User: The target is a bacterial acetyltransferase of the GNAT family, and the binder is a 117-residue nanobody.

Target sequence: MLVNLAESDEQILECFPTIFQLRPHLNKDNFVEQVRRQQKDGYQLAFIKVDNQVVAVAGFFVSESLAHGKFLYVYDLVVDENVRSKGYGKHIFDWLLDYAKSKNCNVFRLDSGVQRFDAHRFYFTQRMKIASYHFSLSL

Starting nanobody: QLQLVESGGGLVQAGGSMRLSCAASGSISGYLMGWHRQAPGKQRELVAAISDESSFVDDSVKGRFTISRDNTKNTVYLQMNSLKVEDTAVYYCARIEASMMGTKTYWGQGTQVTVSS

Backbone model:
Amino acid sequence: MLVNLAESDEQILECFPTIFQLRPHLNKDNFVEQVRRQQKDGYQLAFIKVDNQVVAVAGFFVSESLAHGKFLYVYDLVVDENVRSKGYGKHIFDWLLDYAKSKNCNVFRLDSGVQRFDAHRFYFTQRMKIASYHFSLSL
Amino acid sequence: QLQLVESGGGLVQAGGSMRLSCAASGSISGYLMGWHRQAPGKQRELVAAISDESSFVDDSVKGRFTISRDNTKNTVYLQMNSLKVEDTAVYYCARIEASMMGTKTYWGQGTQVTVSS
């Protein structure tokens, strides 16, 4: 199980069928352009590919804030395990932790929708803590 | 318990058209719905998916297949045009719930589509 960073337009596009399952509002026709735009601000896609199919995708960035110092933040994390139940979620999560350590990050951060109970259970088994409440207002 | 029932399959000549329907026993509003297919000896593959906001079709059927939904009838459709012998498969309706713990998919029983030369 090898995790790679998406570098070419083709690699980015191959992630779309899996990402669309998590972000179903996205449009394939402008997906590569949107990812490239986000990459300019530090966003990266990591993926696992098995039998010519992308089965796991993580969208993340490394940055710095006054509150956290250097950190890795995970925006998008999705696994398509319909084909195989092989622990791709834990594998790509562990890869992200190692990547954060390799970049000397102090904190590994994410937000998870309140309805994603199985994901919350997993994060607690990784000894993550509830650090804050996320508030949003549609404009 | 959610039930998805496919209909509209059958035998069709190459170059022909067919429309598949999927009736859900409950609301599909707010859910990602999809069509998958499984050819003999092959793994089940996603053909098309549709949310309330957007849709996707696989490159192998782009320009030939169109997915649509009617939330008031809790029904999803797959319009298949310019059919080819390689489109022969059992077609499954699905409700797709993705997560980092794995995609949970609720399947219908499937409907056979056979394309003859």
């Amino acid at each position: 199980m090898l995790v790679n960073l998406a570098e070419s337009d083709e690699q980015i596009l191959e992630c779309f069928p899996t990402i669309f399952q998590l972000r179903p509002h996205l449009n394939k026709d402008n997906f590569v352009e949107q990812v490239r735009r986000q990459q300019k601000d530090g966003y990266q896609l990591a993926f696992i590919k098995v039998d010519n199919q992308v089965v796991a995708v993580a969208g993340f960035f490394v940055s710095e804030s006054l509150a956290h110092g250097k950190f890795l933040y995970v925006y998008d994390l999705v696994v398509d395990e319909n084909v195989r139940s092989k622990g791709y979620g834990k594998h790509i999560f562990d890869w992200l932790l190692d990547y954060a350590k390799s970049k000397n990050c102090n904190v590994f951060r994410l937000d998870s929708g309140v309805q994603r109970f199985d994901a919350h259970r997993f994060y607690f088994t990784q000894r993550m803590k509830i650090a804050s409440y996320h508030f949003s207002l549609s404009l | 318990q959610l039930q998805l029932v496919e209909s509209g399959g059958g035998l069709v000549q190459a170059g022909g058209s067919m429309r598949l329907s999927c009736a859900a026993s409950g609301s599909i509003s707010g859910y990602l719905m999809g069509w998958h297919r499984q050819a003999p000896g092959k793994q089940r593959e996603l053909v098309a998916a549709i949310s309330d906001e957007s849709s996707f079709v696989d490159d192998s059927v782009k320009g030939r297949f169109t997915i649509s939904r009617d939330n008031t009838k809790n029904t999803v459709y797959l319009q298949m045009n310019s059919l080819k012998v390689e489109d022969t498969a059992v077609y499954y309706c699905a409700r797709i719930e993705a997560s980092m713990m794995g995609t949970k998919t609720y399947w219908g029983q499937g409907t056979q589509v056979t394309v003859s030369s």

Where on the target does it sit?

Model: It covers a site that includes the target's helix around F20, the following loop from P24 to K28, a strand around L77 and a helix carrying D118 and F122. The nanobody's CDR2 loop lies against the first helix and its loop, while CDR3 reaches the strand and the other helix. Numbering is sequential along each chain and follows no antibody scheme. All structures and binding changes here are computational predictions, not measurements.

User: What does S99V do in CDR3?

Model: Computed binding goes down. The binder's S99 makes a backbone-to-backbone hydrogen bond with the target's V79. Valine could in principle keep that bond, but the variant cannot be placed reliably, so its contacts are unknown. Serine stays.

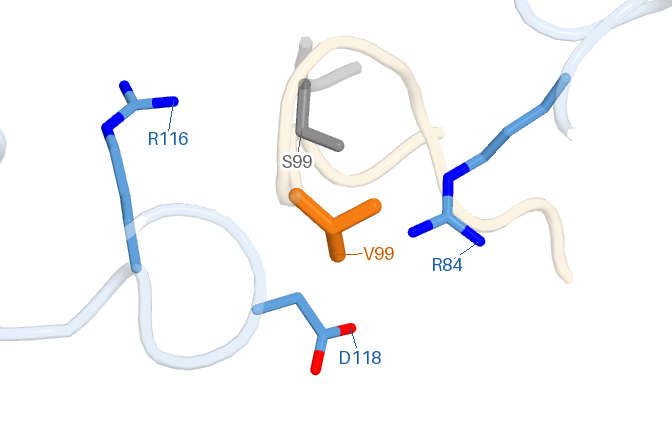
S99V near target R84, R116 and D118, with the old side chain gray, the new one orange and target residues blue. These views use one predicted model apiece and draw its polar contacts as dashes; the discussion ignores those that don't recur across predictions.

User: And T105S, further along CDR3?

Model: This mutation is expected to enhance affinity. Threonine has no consistent partner, whereas serine hydrogen-bonds to the target's E81. The binder also gains hydrogen bonds from R44 to target N82 and from the E97 backbone to target R84, which S99 now touches. Removing a methyl group may let the hydroxyl approach more easily. T105S joins the parent sequence, the best design so far, on which new variants are built.

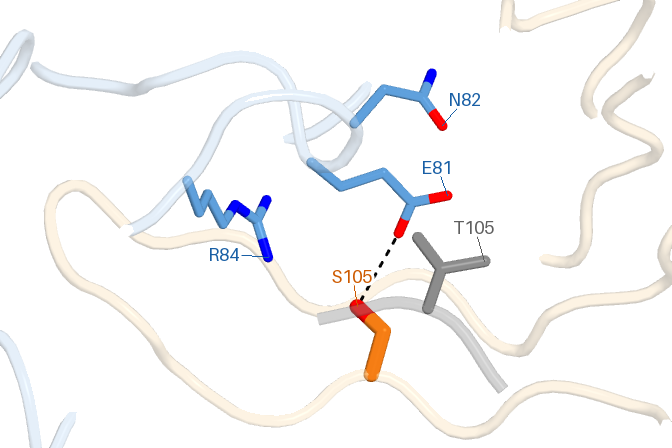
T105S with target E81, N82 and R84.

User: How about A98V?

Model: The calculation disfavors it. In the parent sequence this CDR3 alanine rests against the target's L22. Valine does too, but the hydrogen bond from binder R44 to target N82 disappears. The extra bulk may nudge the binder without finding a new partner, and alanine is retained.

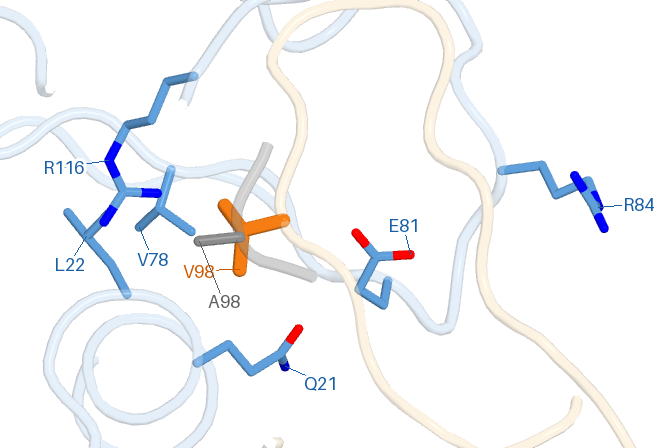
A98V among target Q21, L22, V78, E81, R84 and R116.

User: What happens with T103H?

Model: Computed binding is essentially unchanged. This CDR3 threonine hydrogen-bonds to the target's D118, and histidine leans against that same residue instead. One contact seems to compensate for the other, so the parent sequence keeps T103.

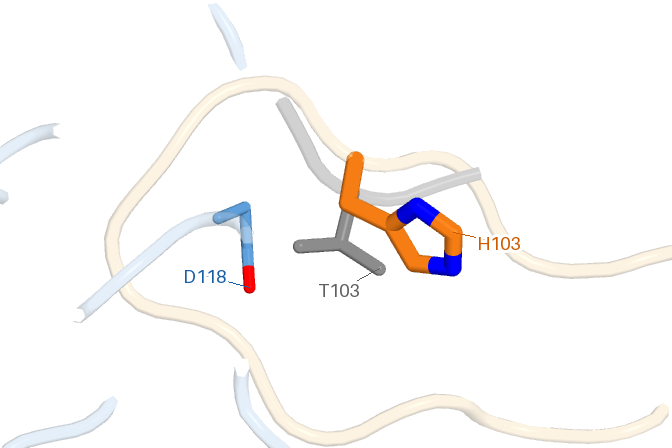
T103H beside target D118.

User: What about S51D, in CDR2?

Model: It is predicted to bind much more weakly and is dropped. The binder's S51 sits against the target's P24 and hydrogen-bonds to its backbone. Aspartate is larger, charged and unable to donate a hydrogen bond, probably a poor match for a backbone carbonyl. That remains an inference, since the variant has no dependable pose.

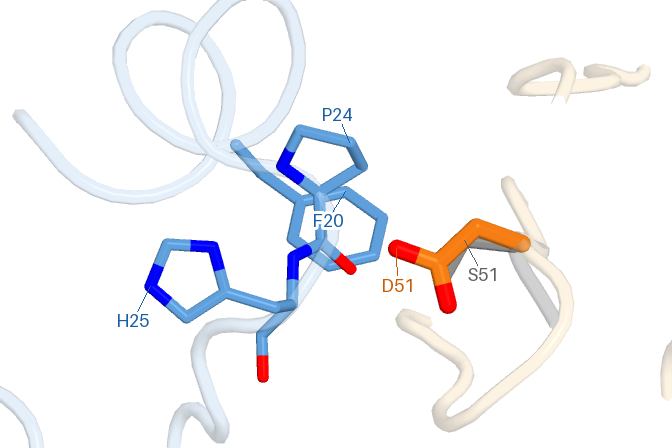
S51D laid onto the parent's pose, near target F20, P24 and H25.

User: And S54G in the same loop?

Model: Computed binding falls sharply, so serine stays. It touches the target's F20 and H25 and hydrogen-bonds to the backbone of L26. Glycine removes the side chain and may loosen the loop, though the variant's placement is too uncertain to show this.

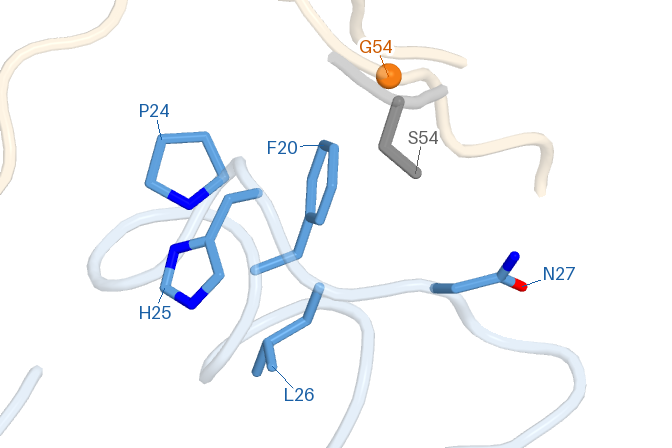
S54G with target F20 and P24 through N27.

User: How does E53Q compare?

Model: Predicted affinity is about the same. Glutamate and glutamine both lie against the target's H25, suggesting that this CDR2 contact does not depend on a negative charge. The mutation is not carried forward.

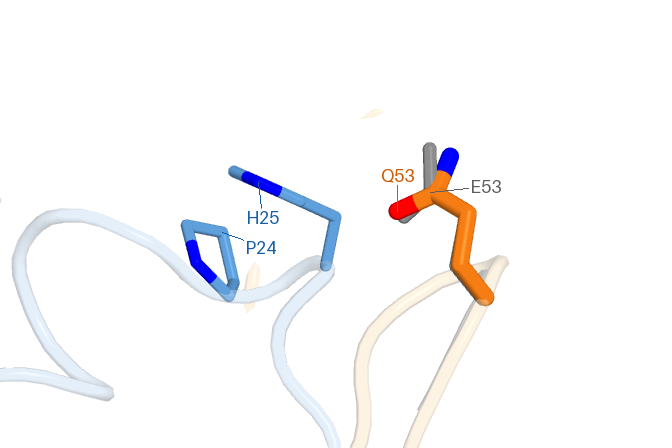
E53Q beside target P24 and H25.

User: What does S99I do?

Model: It is expected to reduce affinity and is set aside. The binder's S99 now contacts target R84 as well as bonding to the V79 backbone, while the isoleucine variant gives no trustworthy arrangement. Isoleucine and valine are both hydrophobic and branch close to the backbone, which may not suit this stretch of CDR3.

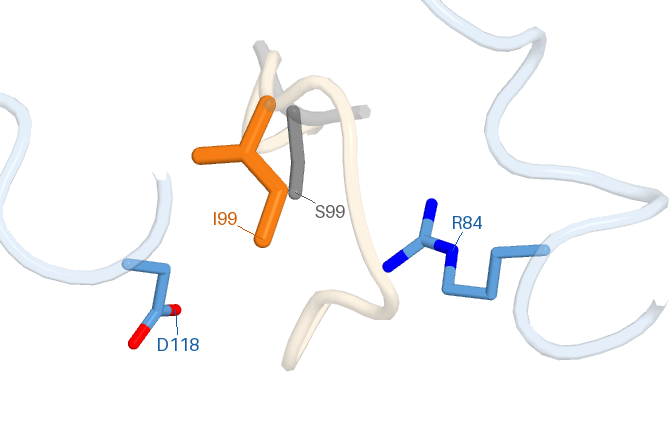
S99I near target R84 and D118.

User: And S51V?

Model: The calculation strongly disfavors it, and S51 remains. Valine has no hydroxyl to bond with the backbone of the target's P24, and its own contacts cannot be assigned with confidence. Because a neutral replacement also fares badly, charge alone is unlikely to explain this position's sensitivity.

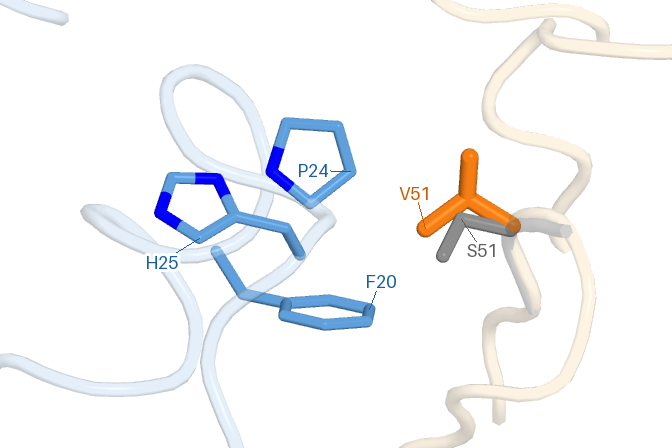
S51V laid onto the parent's pose, near target F20, P24 and H25.

User: What comes of T103I?

Model: This variant is predicted to bind more tightly. The pose shifts, and position 103 trades its hydrogen bond to target D118 for packing against Q21, V78 and E81, plus a backbone-to-backbone bond with V79. Isoleucine plausibly suits V78 and the carbon portions of the two polar side chains.

Elsewhere, the binder's framework L46 meets target Q21, and its A98 backbone bonds to target R116. Binder R44 now holds target N82 through a backbone hydrogen bond, while binder H36 and I96 lose contact with target E81. The benefit may therefore reflect the whole rearrangement. T103I enters the parent sequence.

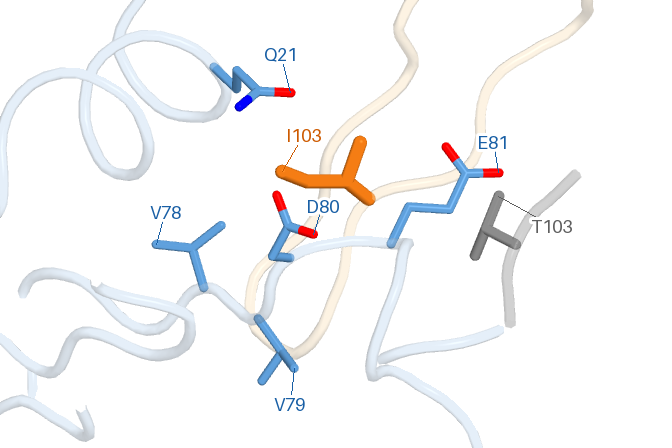
T103I with the old binder laid onto the new pose, near target Q21 and V78 through E81.

User: What about its neighbor, G102F?

Model: Computed binding goes up. Glycine only grazes the target's V78 and V79, whereas phenylalanine reaches D118, A119 and F122 on a helix. Covering that partly hydrophobic surface with a ring apparently outweighs the losses: the backbone bonds from binder A98 and I103, and the contact of binder M101 with target Y123. G102F is carried forward.

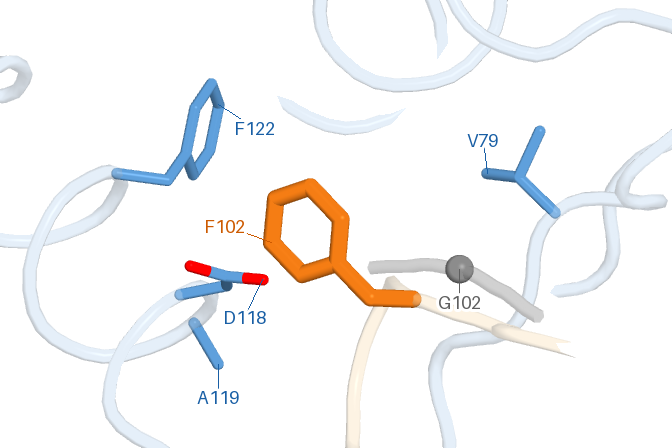
G102F with target V79, D118, A119 and F122.

User: And K104Y?

Model: The calculation has no clear preference, so lysine stays. It only brushes the target's E81 and R84, while tyrosine lies against R116 and D118. Binder E97 also gains a salt bridge to target R116, and binder M101 a backbone bond to target V79. These added contacts do not explain the flat result.

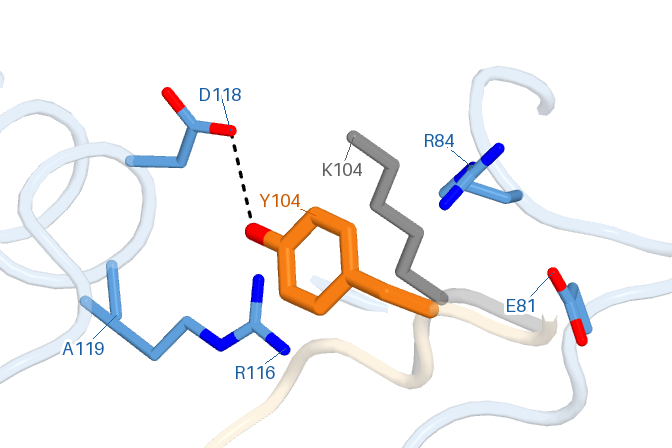
K104Y among target E81, R84, R116, D118 and A119.

User: Back in CDR2, what does F56I do?

Model: It is expected to reduce affinity greatly. The binder's F56 spans the target's F16, P17 and F20. Isoleucine keeps both aromatic partners but misses P17, and the salt bridge from framework D59 to target K28 is lost. Hydrophobicity alone seems insufficient here, and the ring is kept.

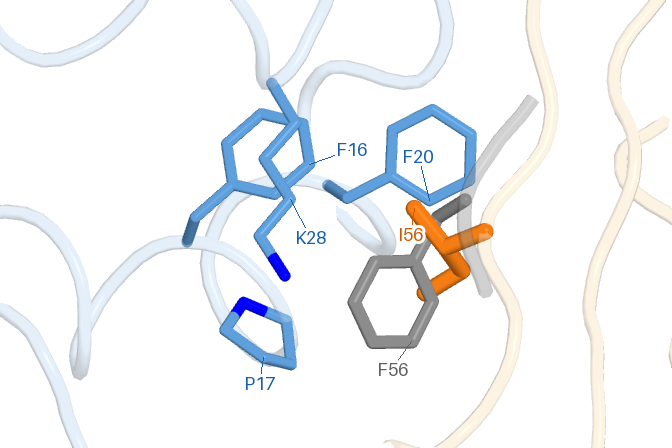
F56I with target F16, P17, F20 and K28.

User: How does I103G fare?

Model: Computed binding drops steeply. The packing of isoleucine on target Q21, V78 and E81 gives way to glancing contact with R84 and D118, and the binder's R44, L46 and S99 lose contacts too. Binder I96 and W107 pick up target E81, and the E97 backbone bonds to target R84, apparently without making up the difference. I103 stays, and its side chain probably helps hold the pose.

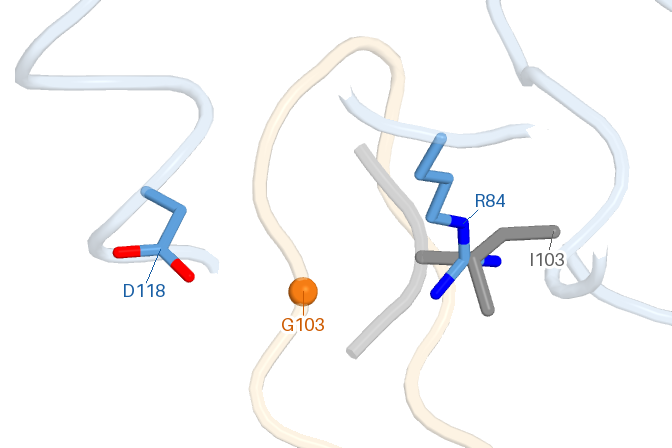
I103G with the old binder laid onto the new pose, near target R84 and D118.

User: What about S51G?

Model: It is predicted to bind more weakly and is not kept. Glycine loses the hold on target P24, while binder E53 parts from target H25 and binder S54 from target F20. The penalty is milder than those of aspartate and valine on the earlier parent sequence, suggesting that losing the hydroxyl is costly and adding bulk costs more.

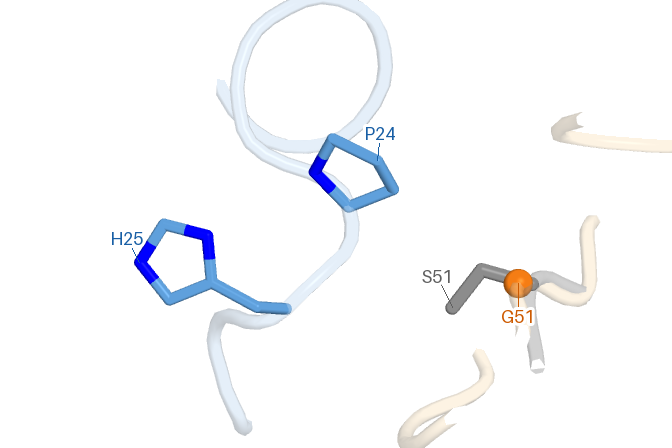
S51G beside target P24 and H25.

User: And K104R?

Model: Computed binding holds roughly level. Where lysine hardly engages the target, arginine forms a salt bridge with D118 but also approaches the positively charged R84. Attraction and repulsion may cancel, and the parent sequence is unchanged.

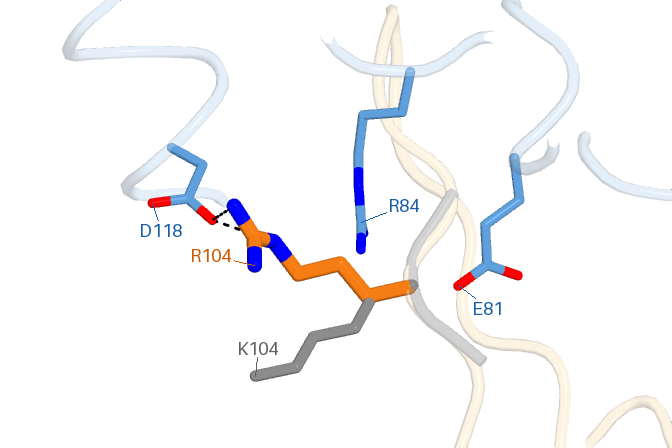
K104R with target E81, R84 and D118.

User: What does S54P do?

Model: This variant is heavily disfavored by the calculation. Proline still touches the target's F20 and H25 but loses the hydrogen bond to the L26 backbone, and binder E53 no longer meets H25. Flexible glycine and rigid proline both fare badly, which points to serine's hydrogen bonding, though either could also distort the loop. S54 stays.

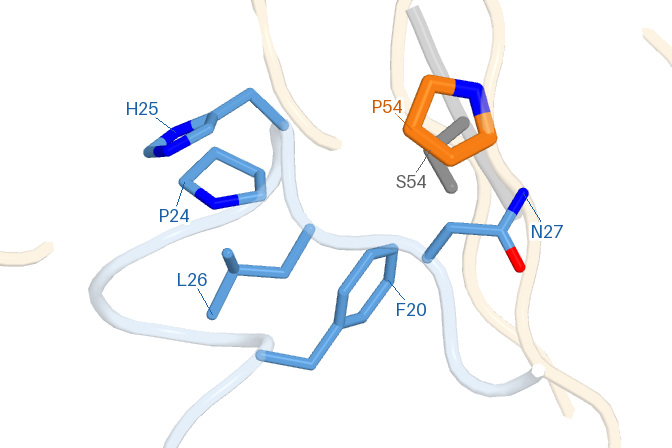
S54P with target F20 and P24 through N27.

User: And F56V?

Model: It is predicted to bind far more weakly and is rejected. Like isoleucine, valine touches target F16 and F20 without reaching P17, and the salt bridge from binder D59 to target K28 breaks. Target F20 gains binder S51 but loses A49, and binder S54 loses its bond to target L26. The smaller side chain appears to disturb how CDR2 sits.

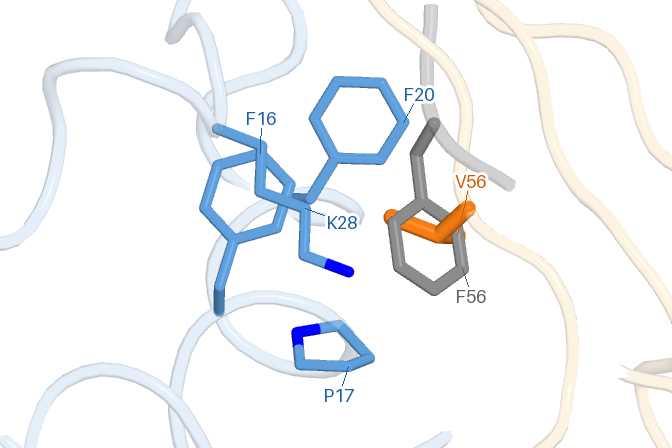
F56V with target F16, P17, F20 and K28.

User: Which design comes out best overall?

Model: The one combining T105S, T103I and G102F, all in CDR3. It is expected to bind much more tightly than the starting nanobody, with moderate confidence in the predicted interface.

Final nanobody: QLQLVESGGGLVQAGGSMRLSCAASGSISGYLMGWHRQAPGKQRELVAAISDESSFVDDSVKGRFTISRDNTKNTVYLQMNSLKVEDTAVYYCARIEASMMFIKSYWGQGTQVTVSS

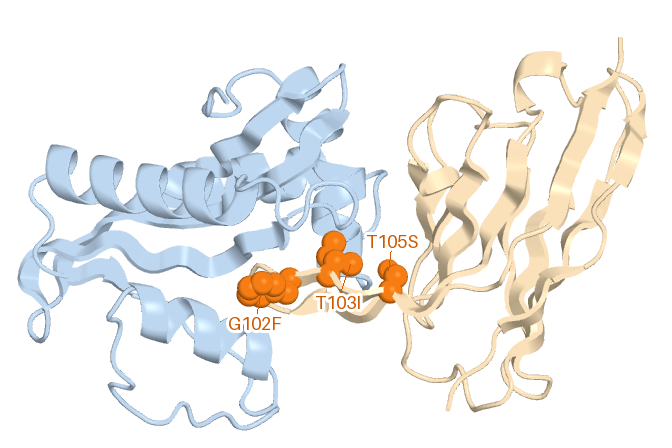
The final complex, with the target pale blue, the binder pale orange and the changed side chains F102, I103 and S105 as orange spheres.

User: So what does this target want from a binder?

Model: In CDR2, the predictions favor small hydrogen-bonding serines at 51 and 54, facing the backbone of the target's P24 and L26, and phenylalanine at 56 across F16, P17 and F20. In CDR3, they favor an aromatic ring at 102 against the target's A119 and F122, a branched hydrophobic side chain at 103 against Q21 and V78, and serine at 105 bonding to E81. The binder's M100 and M101 also lie against the target's L77 region, though no variant tests them.

Binder positions 53 and 104 tolerate the mutations tried, with no computed gain. The predictions argue against replacing either of those CDR2 serines, swapping F56 for a smaller aliphatic residue, removing the side chain at 103, or putting branched hydrophobic residues at 98 or 99.